# Recognition of an Actinomycetota cyclase by a nanobody

The target is a cyclase from Actinomycetota.

Target sequence: MTTLRIEHPTPDYDAWKQVFDADPLGREQSGVRGYRILRSVGDPTLVMIDLDFDSAGEAESFLTRLRVLWQSNPLLTGNPKARVVETAESKDY

Starting nanobody, numbered sequentially along the chain: QVQLQESGGGLVQAGGSLRLSCTVSGRNIILKASGWFRQAAGKGREFVAAMNWDVDISYHTDSVKGRFTISKDSAKNTMYLQMNSLKPEDTAVYYCAHRYRDRDDGNGQPTVNWGQGTQVTVSS

Co-folded model of the target and the binder:
């Protein structure tokens, strides 16, 4: 499983979430199998998003489109950081 | 200090049109991205439209596509929302938000400011 991991600050999570929910790129149609939105316990401005894909190629292609879209998002107060990663190990306890 | 002024709200009949304006004033402002949000009474805030100031990129939420158009006048630091074919469901307080940075601080993080809101009421 390939994951696109994103993080960025926002000054207003609820407003940011409305832009995310509008889904302007069509996540499912672009190959996103699922996502997780994570919030830092210690930093309420920090949002982290994992987007899961079947392949690194799909993740990189979507990231290219996201970088264009981020230029228009008024709720991003810092430059987003993003990495395409693969699960090396997973364990349930 | 950066200040935002929304205008253009009001009462309009269903099927009518309004144009909202949001003007940013302040020293050394470079606008980066801006958008419109709305909040109906008793509801959460909803995204409406967003745009970039440097490149011609914009997008709208699905419920307003084809009816609303976001635009800009860079010489006046003013963003617009042209609202056509208005429906009672469009009744809300409309807010602008701007992401900007200081012209003299190329390494600084962008800042986001919100307007005070302008009421749009669409009667049937």
């Amino acid at each position: 499983m390939t994951t696109l991991r994103i993080e960025h600050p926002t000054p207003d999570y609820d407003a940011w979430k409305q832009v995310f929910d509008a889904d302007p790129l069509g996540r499912e149609q672009s190959g996103v199998r699922g996502y997780r939105i994570l919030r830092s316990v210690g930093d309420p401005t920090l949002v982290m998003i994992d987007l899961d894909f079947d392949s690194a190629g799909e993740a990189e292609s979507f990231l290219t489109r996201l970088r264009v879209l981020w230029q228009s998002n008024p709720l991003l107060t810092g430059n987003p950081k993003a990495r395409v990663v693969e699960t090396a190990e997973s364990k349930d306890y | 200090q950066v200040q935002l002024q929304e205008s253009g709200g009001g009462l309009v009949q269903a099927g009518g049109s309004l144009r909202l304006s949001c003007t940013v004033s302040g020293r050394n402002i470079i606008l980066k991205a801006s958008g419109w949000f709305r909040q109906a009474a008793g509801k959460g805030r909803e995204f409406v439209a967003a745009m970039n100031w440097d490149v011609d990129i914009s997008y709208h939420t699905d419920s307003v596509k084809g009816r609303f158009t976001i635009s800009k006048d860079s010489a006046k630091n003013t963003m617009y929302l042209q609202m056509n074919s208005l429906k009672p469901e469009d009744t809300a307080v409309y807010y602008c938000a701007h992401r900007y940075r200081d012209r003299d601080d190329g390494n600084g993080q962008p800042t986001v400011n919100w307007g005070q809101g302008t009421q749009v009421t669409v009667s049937s």

All structures and binding outcomes described here are computed predictions rather than measurements.

## 1. G35L

The G35L variant is predicted to perform far worse against the target than the starting design, which remains the baseline, the best design so far. Gly35, in the binder's CDR1, only grazes Pro74 in a target loop. With leucine there, no reliable bound arrangement emerges. Glycine has no side chain, and the likely explanation is that the space beside Pro74 cannot take a branched one of this size.

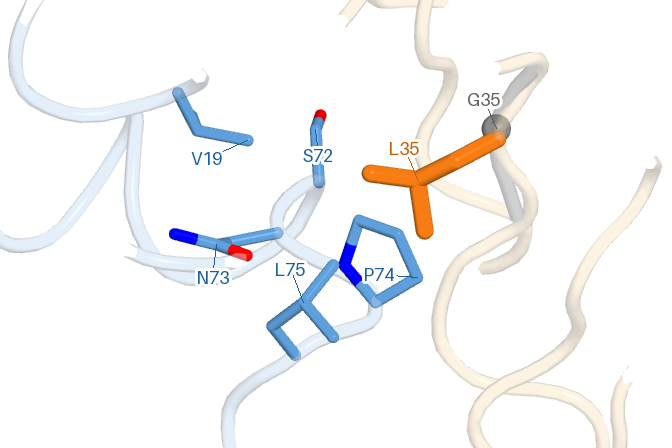
G35L laid onto the baseline pose near target Val19 and Ser72 to Leu75, with the old side chain gray, the new one orange and target residues blue. Dashes in these pictures mark polar contacts in a single prediction; a bond that most other predictions lack is treated as absent in the text.

## 2. N52Y

In this binder, N52Y sharply reduces predicted binding. Asn52 in CDR2 rests against the target's helical residues Gln71 and Ser72 and hydrogen-bonds to the Gln71 backbone. The tyrosine variant has no convincing pose and is dropped. A compact amide can sit close to a main chain, where an aromatic ring probably lacks room.

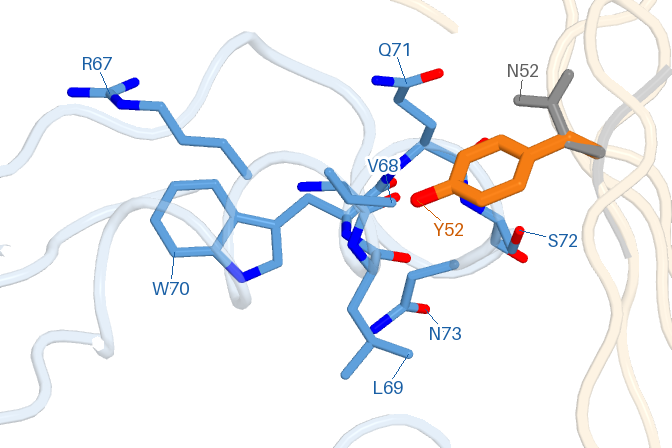
N52Y laid onto the baseline pose, beside target Arg67 to Asn73.

## 3. V55E/S58T/R101K

Incorporating V55E/S58T/R101K is expected to boost affinity, and this variant becomes the baseline. In CDR2, Glu55 brushes the target's Gln71 just as valine did, and Thr58 makes a faint contact with target Ser72 that serine lacked. Neither arginine nor lysine at CDR3 position 101 engages the target steadily. These marginal contacts do not explain the gain, and no single edit can be credited.

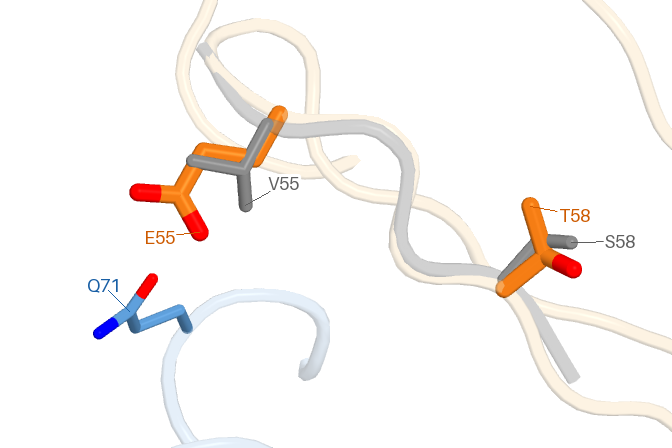
The V55E and S58T edits, shown with target Gln71.

## 4. N52P/P110V/V112A

Against the target, the N52P/P110V/V112A variant is predicted to fare far worse than the baseline. There, the binder's Asn52 packs and hydrogen-bonds with target Gln71 and Ser72, while in CDR3 Pro110 skims target Thr77 and Val112 lies against target Pro11. The variant yields no dependable pose and is set aside. Proline removes the hydrogen-bond donors at 52 and alanine offers Pro11 less surface, but the effects of the three edits cannot be separated.

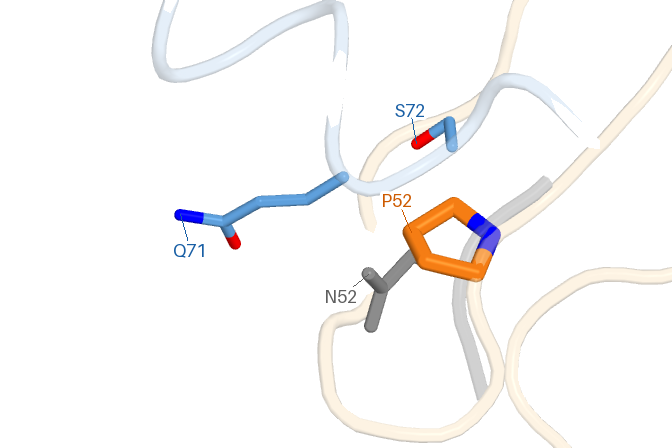
N52P laid onto the baseline pose, next to target Gln71 and Ser72.

## 5. I30N/I57T/A97T

The edits I30N/I57T/A97T boost predicted binding, and all three enter the baseline. CDR1 position 30 has no steady target contact before or after. In CDR2, Ile57 packed against target Val68 and made a backbone hydrogen bond to Ser72, whereas Thr57 only grazes both. In CDR3, Thr97 turns alanine's light touch on target Pro74 into real packing, a plausible source of the gain, though this variant does not isolate it.

Elsewhere, the binder's Tyr59 gains a hydrogen bond to the backbone of target Leu69 and leaves Val19. The binder's Asn52 loses its backbone hydrogen bond to Ser72.

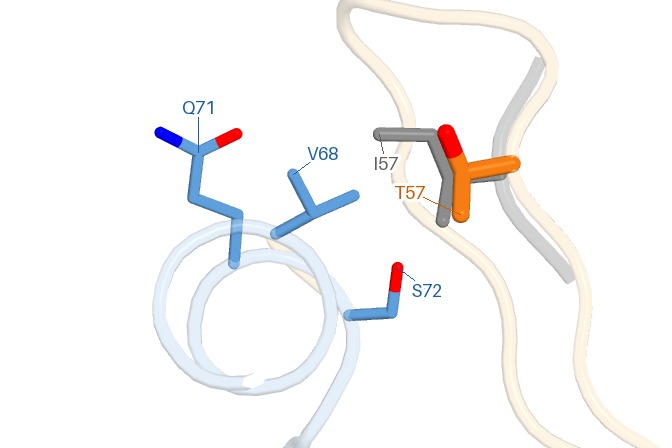
I57T with target Val68, Gln71 and Ser72.

## 6. A33G/S34F/N52L

Introducing A33G/S34F/N52L is expected to reduce affinity severely. In the baseline's CDR1, Ala33 packs against target Ser72 and Pro74 and Ser34 brushes the same pair, while Asn52 lies on target Gln71 and Ser72. No credible pose is found for the variant, which is discarded. It removes a methyl group, adds a large ring and makes a polar residue hydrophobic, all around one patch, and any of these could be responsible.

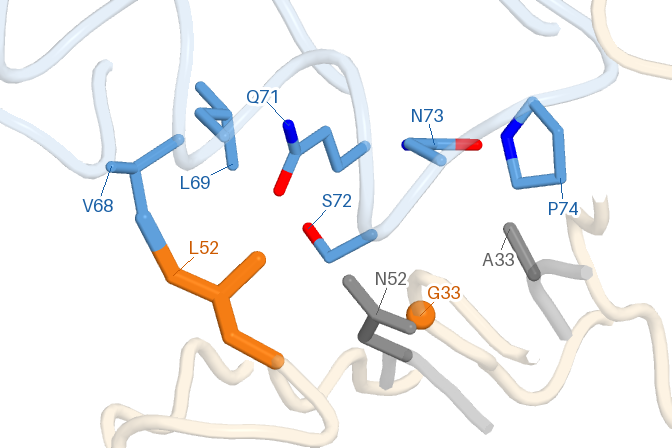
N52L and A33G near target Val68, Leu69 and Gln71 to Pro74.

## 7. T97A

The T97A variant is predicted to perform worse than the baseline, so threonine stays. Restoring the original alanine leaves only a glancing contact with target Pro74, and the binder's Ala33 also stops packing on that ring. This reversal isolates one edit from variant 5 and supports a contribution from Thr97. Its short, branched side chain seems to fill space beside the proline that a methyl group leaves empty.

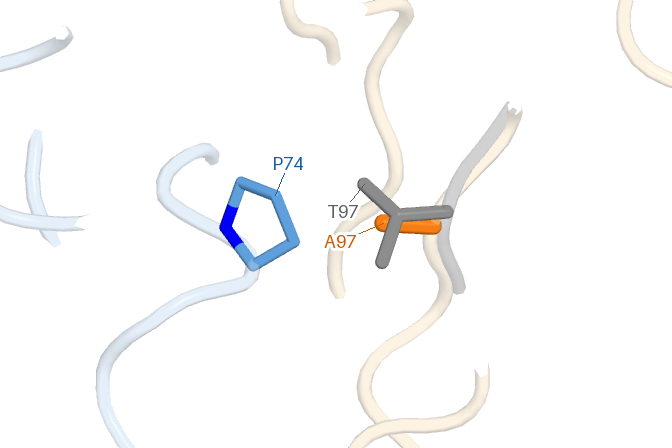
T97A beside target Pro74.

## 8. V112T

In this binder, V112T greatly reduces modelled binding and is not kept. Val112 packs against Pro11 in a loop near the target's N-terminus. In the variant the nanobody adopts a different pose, with Thr112 lying on target Thr77 and hydrogen-bonding to the Leu76 backbone. Valine and threonine have nearly the same shape, so the result suggests that a nonpolar surface matters here. A new hydrogen bond need not mean a better complex.

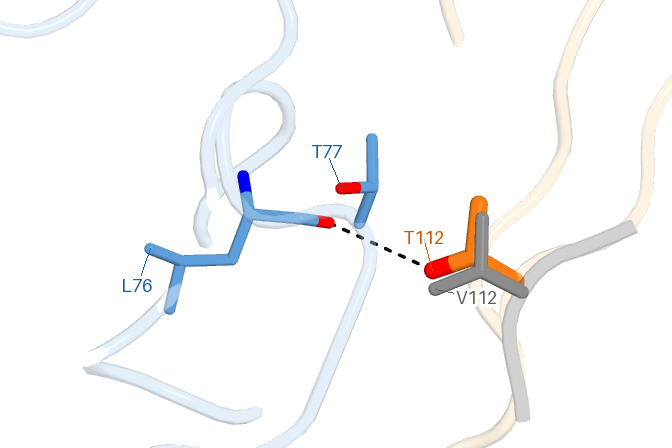
V112T with target Leu76 and Thr77, the baseline binder laid onto the variant's pose.

## 9. A33G

Incorporating A33G alone is expected to lower affinity sharply, and alanine is retained. Gly33 gives up the packing against target Ser72 and Pro74 and forms a main-chain hydrogen bond with Gln71.

Other contacts shift too. The binder's Asn52 and Arg99 gain hydrogen bonds to the backbones of target Val68 and Trp70, respectively, and its Val112 reaches Pro74. However, framework Arg45 loses its salt bridge to target Asp12, and the binder's Tyr59 loses both its bond to Leu69 and its packing on Ser72. The alanine methyl may therefore help seat the wider interface. Its removal could by itself account for variant 6.

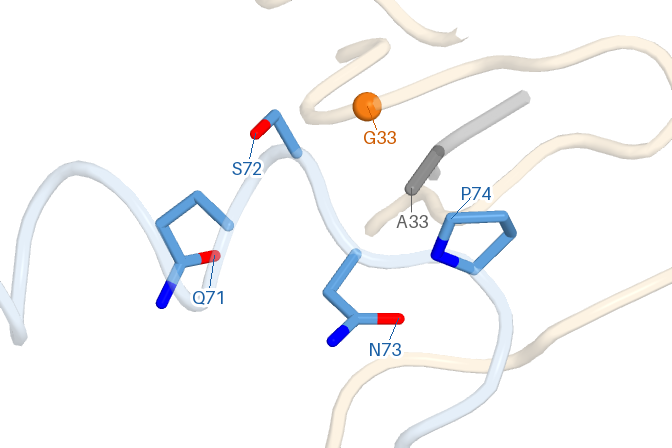
A33G beside target Gln71, Ser72, Asn73 and Pro74.

## 10. V112R

Against the target, the V112R variant is predicted to do far worse than the baseline, and Val112 stays. As with threonine, the pose changes, and the new side chain trades packing on target Pro11 for a hydrogen bond to the Leu76 backbone. A small polar residue and a long charged one thus behave alike, strengthening the inference that this position needs hydrophobic contact with the proline ring.

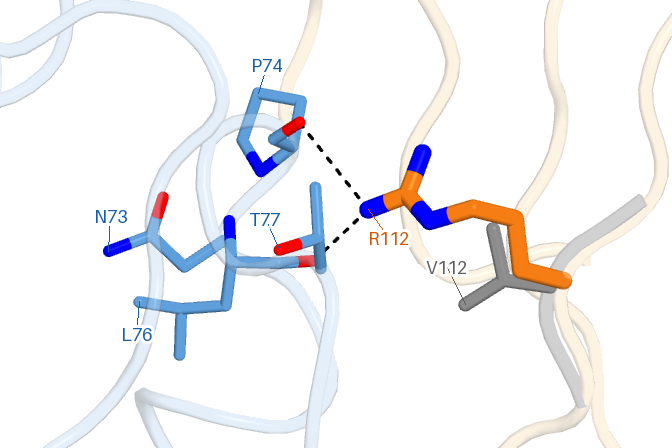
V112R near target Asn73, Pro74, Leu76 and Thr77, the baseline binder laid onto the variant's pose.

## 11. P110N

P110N boosts the binder's predicted binding and is carried into the baseline. Pro110 in CDR3 packed against the target loop residue Thr77. Asn110 keeps that packing and adds a hydrogen bond to the Thr77 backbone. An amide suits the exposed main chain of a loop, and the new bond may help. Release from proline's backbone constraint could also contribute.

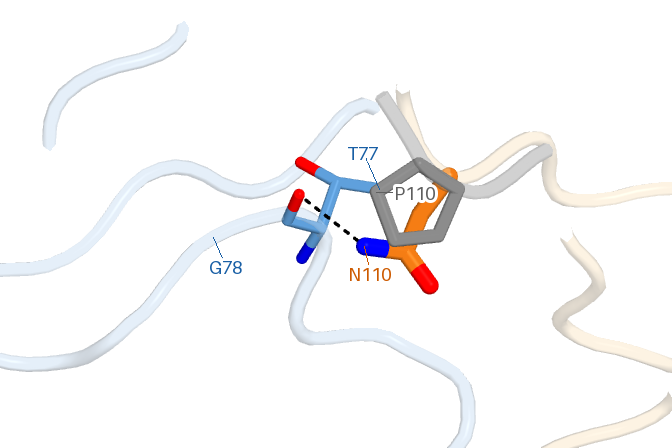
P110N with target Thr77 and Gly78.

## 12. G35S

Introducing G35S is expected to leave affinity about the same, so the baseline keeps glycine. Ser35 packs against target Pro74, which glycine only brushed, and the binder's Ala33 picks up contact with target Asn73. The extra contacts bring no clear benefit. Compared with leucine in variant 1, serine suggests that the site has room for a very small side chain.

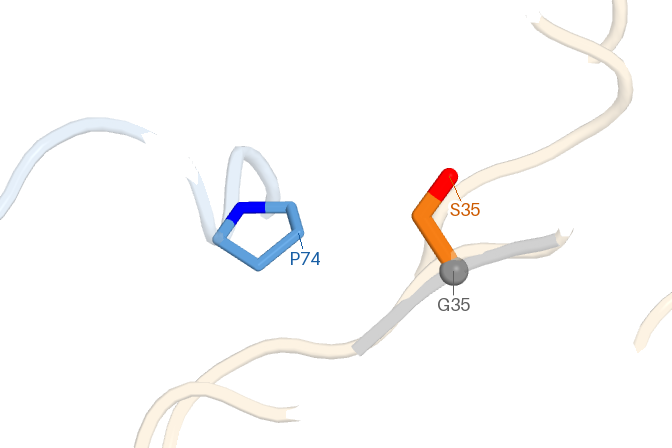
G35S beside target Pro74.

## 13. A33T/Y59I/R99L

The A33T/Y59I/R99L variant is predicted to perform far worse than the baseline and is dropped. The nanobody sits in a different pose. Thr33 packs on target Gln71 and Ser72 and hydrogen-bonds to Gln71, but lacks alanine's contact with Pro74. Tyr59 lay against target Pro24, Leu69 and Ser72, whereas Ile59 meets Leu25, Arg65, Val68 and Leu69, without tyrosine's hydrogen bond.

In CDR3, Arg99 hydrogen-bonded to the backbones of target Asn73 and Leu76 and packed on Pro74 and Thr77. Leu99 simply rests on Gln71. Losing that polar anchor is a plausible cause, but the three edits are confounded.

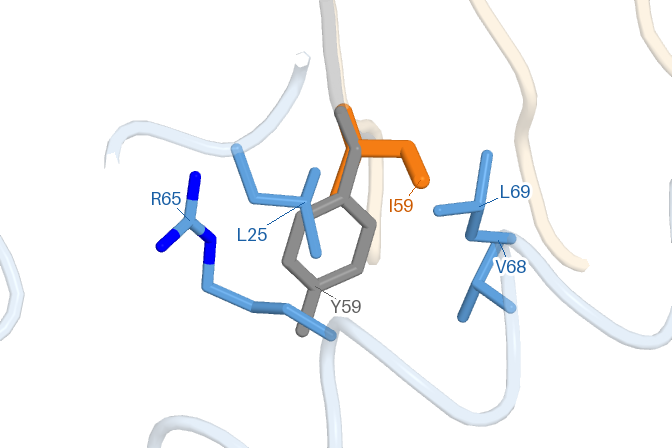
Y59I with target Leu25, Arg65, Val68 and Leu69, the baseline binder laid onto the variant's pose.

## 14. Y59S

In this binder, Y59S reduces computed binding, and tyrosine is kept. The CDR2 residue Tyr59 spans the target's loop residue Pro24 and helical residues Leu69 and Ser72, and hydrogen-bonds to the Leu69 backbone. Ser59 only just reaches these residues and makes no such bond. Serine retains a hydroxyl, so the loss probably reflects the missing ring, which supplies both packing surface and reach.

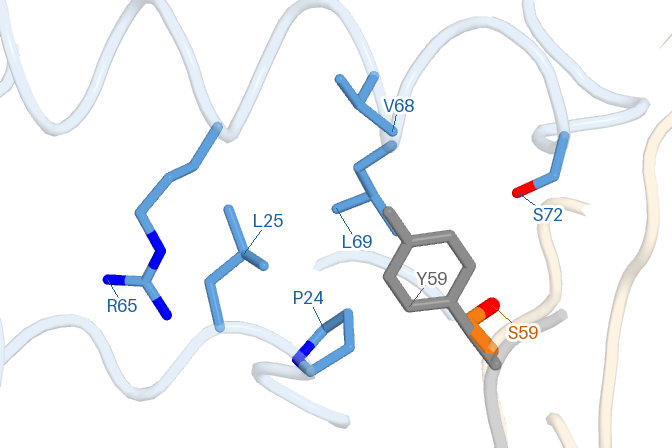
Y59S among target Pro24, Leu25, Arg65, Val68, Leu69 and Ser72.

## 15. N110K

Incorporating N110K is not expected to alter affinity appreciably, and Asn110 remains in the baseline. Lys110 only skims target Thr77 and lacks asparagine's hydrogen bond. The binder's Ala33 shifts from target Pro74 to Asn73, its Thr111 replaces Val112 against Pro11, and its Arg99 gains a bond to the Trp70 backbone as Tyr59 loses the one to Leu69.

These exchanges may offset one another. They also show that the hydrogen bond to Thr77 is dispensable in the model, so it may not fully explain the gain from P110N.

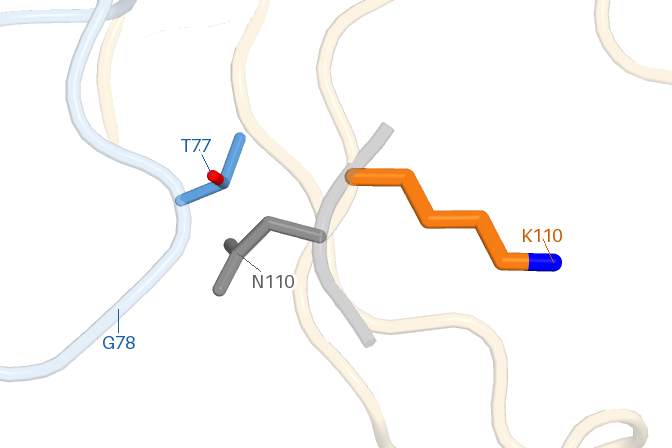
N110K with target Thr77 and Gly78.

## 16. R99Y

Against the target, the R99Y variant is predicted to perform far worse than the baseline. Arg99 lies along target Pro74 and Thr77 while bonding to the main chain at Asn73 and Leu76. With tyrosine, no trustworthy pose is obtained, so arginine stays. A flexible side chain ending in a guanidinium group can reach several backbone carbonyls at once, which presumably neither tyrosine nor the leucine of variant 13 can imitate.

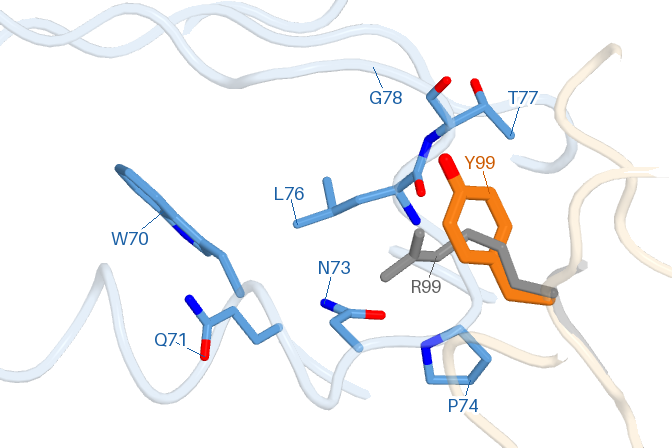
R99Y laid onto the baseline pose, near target Trp70, Gln71, Asn73, Pro74 and Leu76 to Gly78.

## 17. G35R

G35R drastically reduces predicted binding and is not adopted. Where the binder's glycine lightly touched target Pro74, arginine leaves the complex without a well-defined pose. Hydrophobic leucine and charged arginine have the same effect while serine is tolerated, which points to size as the main constraint at position 35.

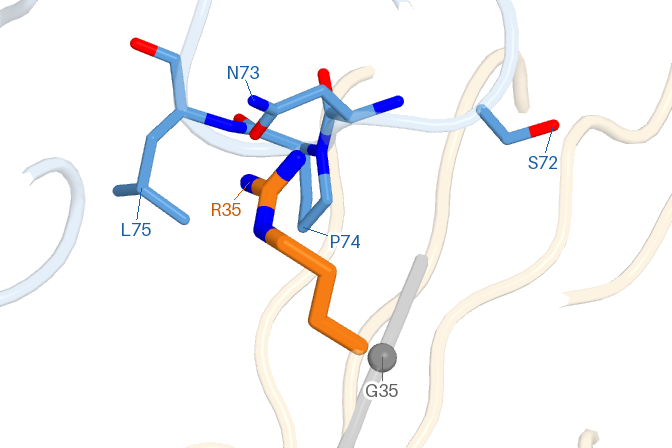
G35R laid onto the baseline pose, beside target Ser72 to Leu75.

## 18. E55T/T97A/N110L

Introducing E55T/T97A/N110L is expected to reduce affinity greatly, and the baseline stands. Binder position 55 has no steady target contact with either residue. Ala97 loses threonine's packing on target Pro74 and merely grazes Leu75. Leu110 gives up asparagine's packing and hydrogen bond at target Thr77 for a faint touch on Gly78. The binder's Asn52 regains a bond to the target's Gln71 backbone, while its Tyr59 loses the bond to Leu69.

T97A alone was less harmful, in an earlier baseline, so the other edits may add to the loss, though their shares are unknown.

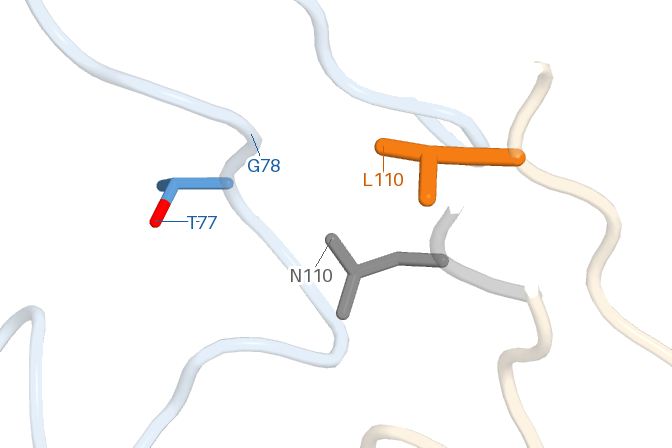
N110L with target Thr77 and Gly78.

## What the predictions favor

The best design is variant 11, which carries I30N/V55E/I57T/S58T/A97T/R101K/P110N. It is predicted to bind far better than the starting nanobody, with a confidently modelled interface.

Final sequence: QVQLQESGGGLVQAGGSLRLSCTVSGRNINLKASGWFRQAAGKGREFVAAMNWDEDTTYHTDSVKGRFTISKDSAKNTMYLQMNSLKPEDTAVYYCTHRYKDRDDGNGQNTVNWGQGTQVTVSS

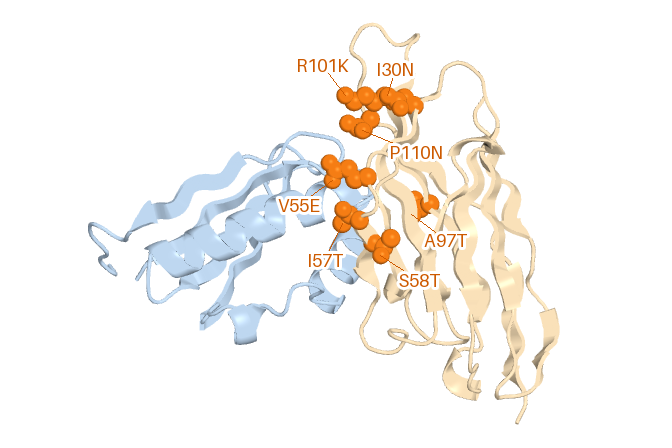
The final complex, with the target pale blue, the binder pale orange and side chains that differ from the start shown as orange spheres.

The predictions favor a close fit around the target's Gln71 to Thr77 stretch, where a helix runs into a loop. The binder's Ala33 and Thr97 pack against Pro74, and trimming either is unfavorable. Arg99 supplies hydrogen bonds to the loop backbone, and compact Asn52 fits against the helix end. At binder position 110, asparagine is preferred to proline, and lysine does about as well as asparagine.

On the flanks, the models favor aromatic Tyr59 against target Pro24, Leu69 and Ser72, and nonpolar Val112 against Pro11. Framework Phe37, Phe47 and Trp114 cover the target helix from Ala15 to Ala22, and Arg45 pairs with target Asp12, although no edit tests these four binder residues.

The changes to avoid in the binder, according to these predictions, are bulky side chains at 35 or 52, glycine at 33, a short side chain at 59, polar residues at 112 and the loss of arginine at 99. New hydrogen bonds that come at the price of the established packing or pose are also disfavored.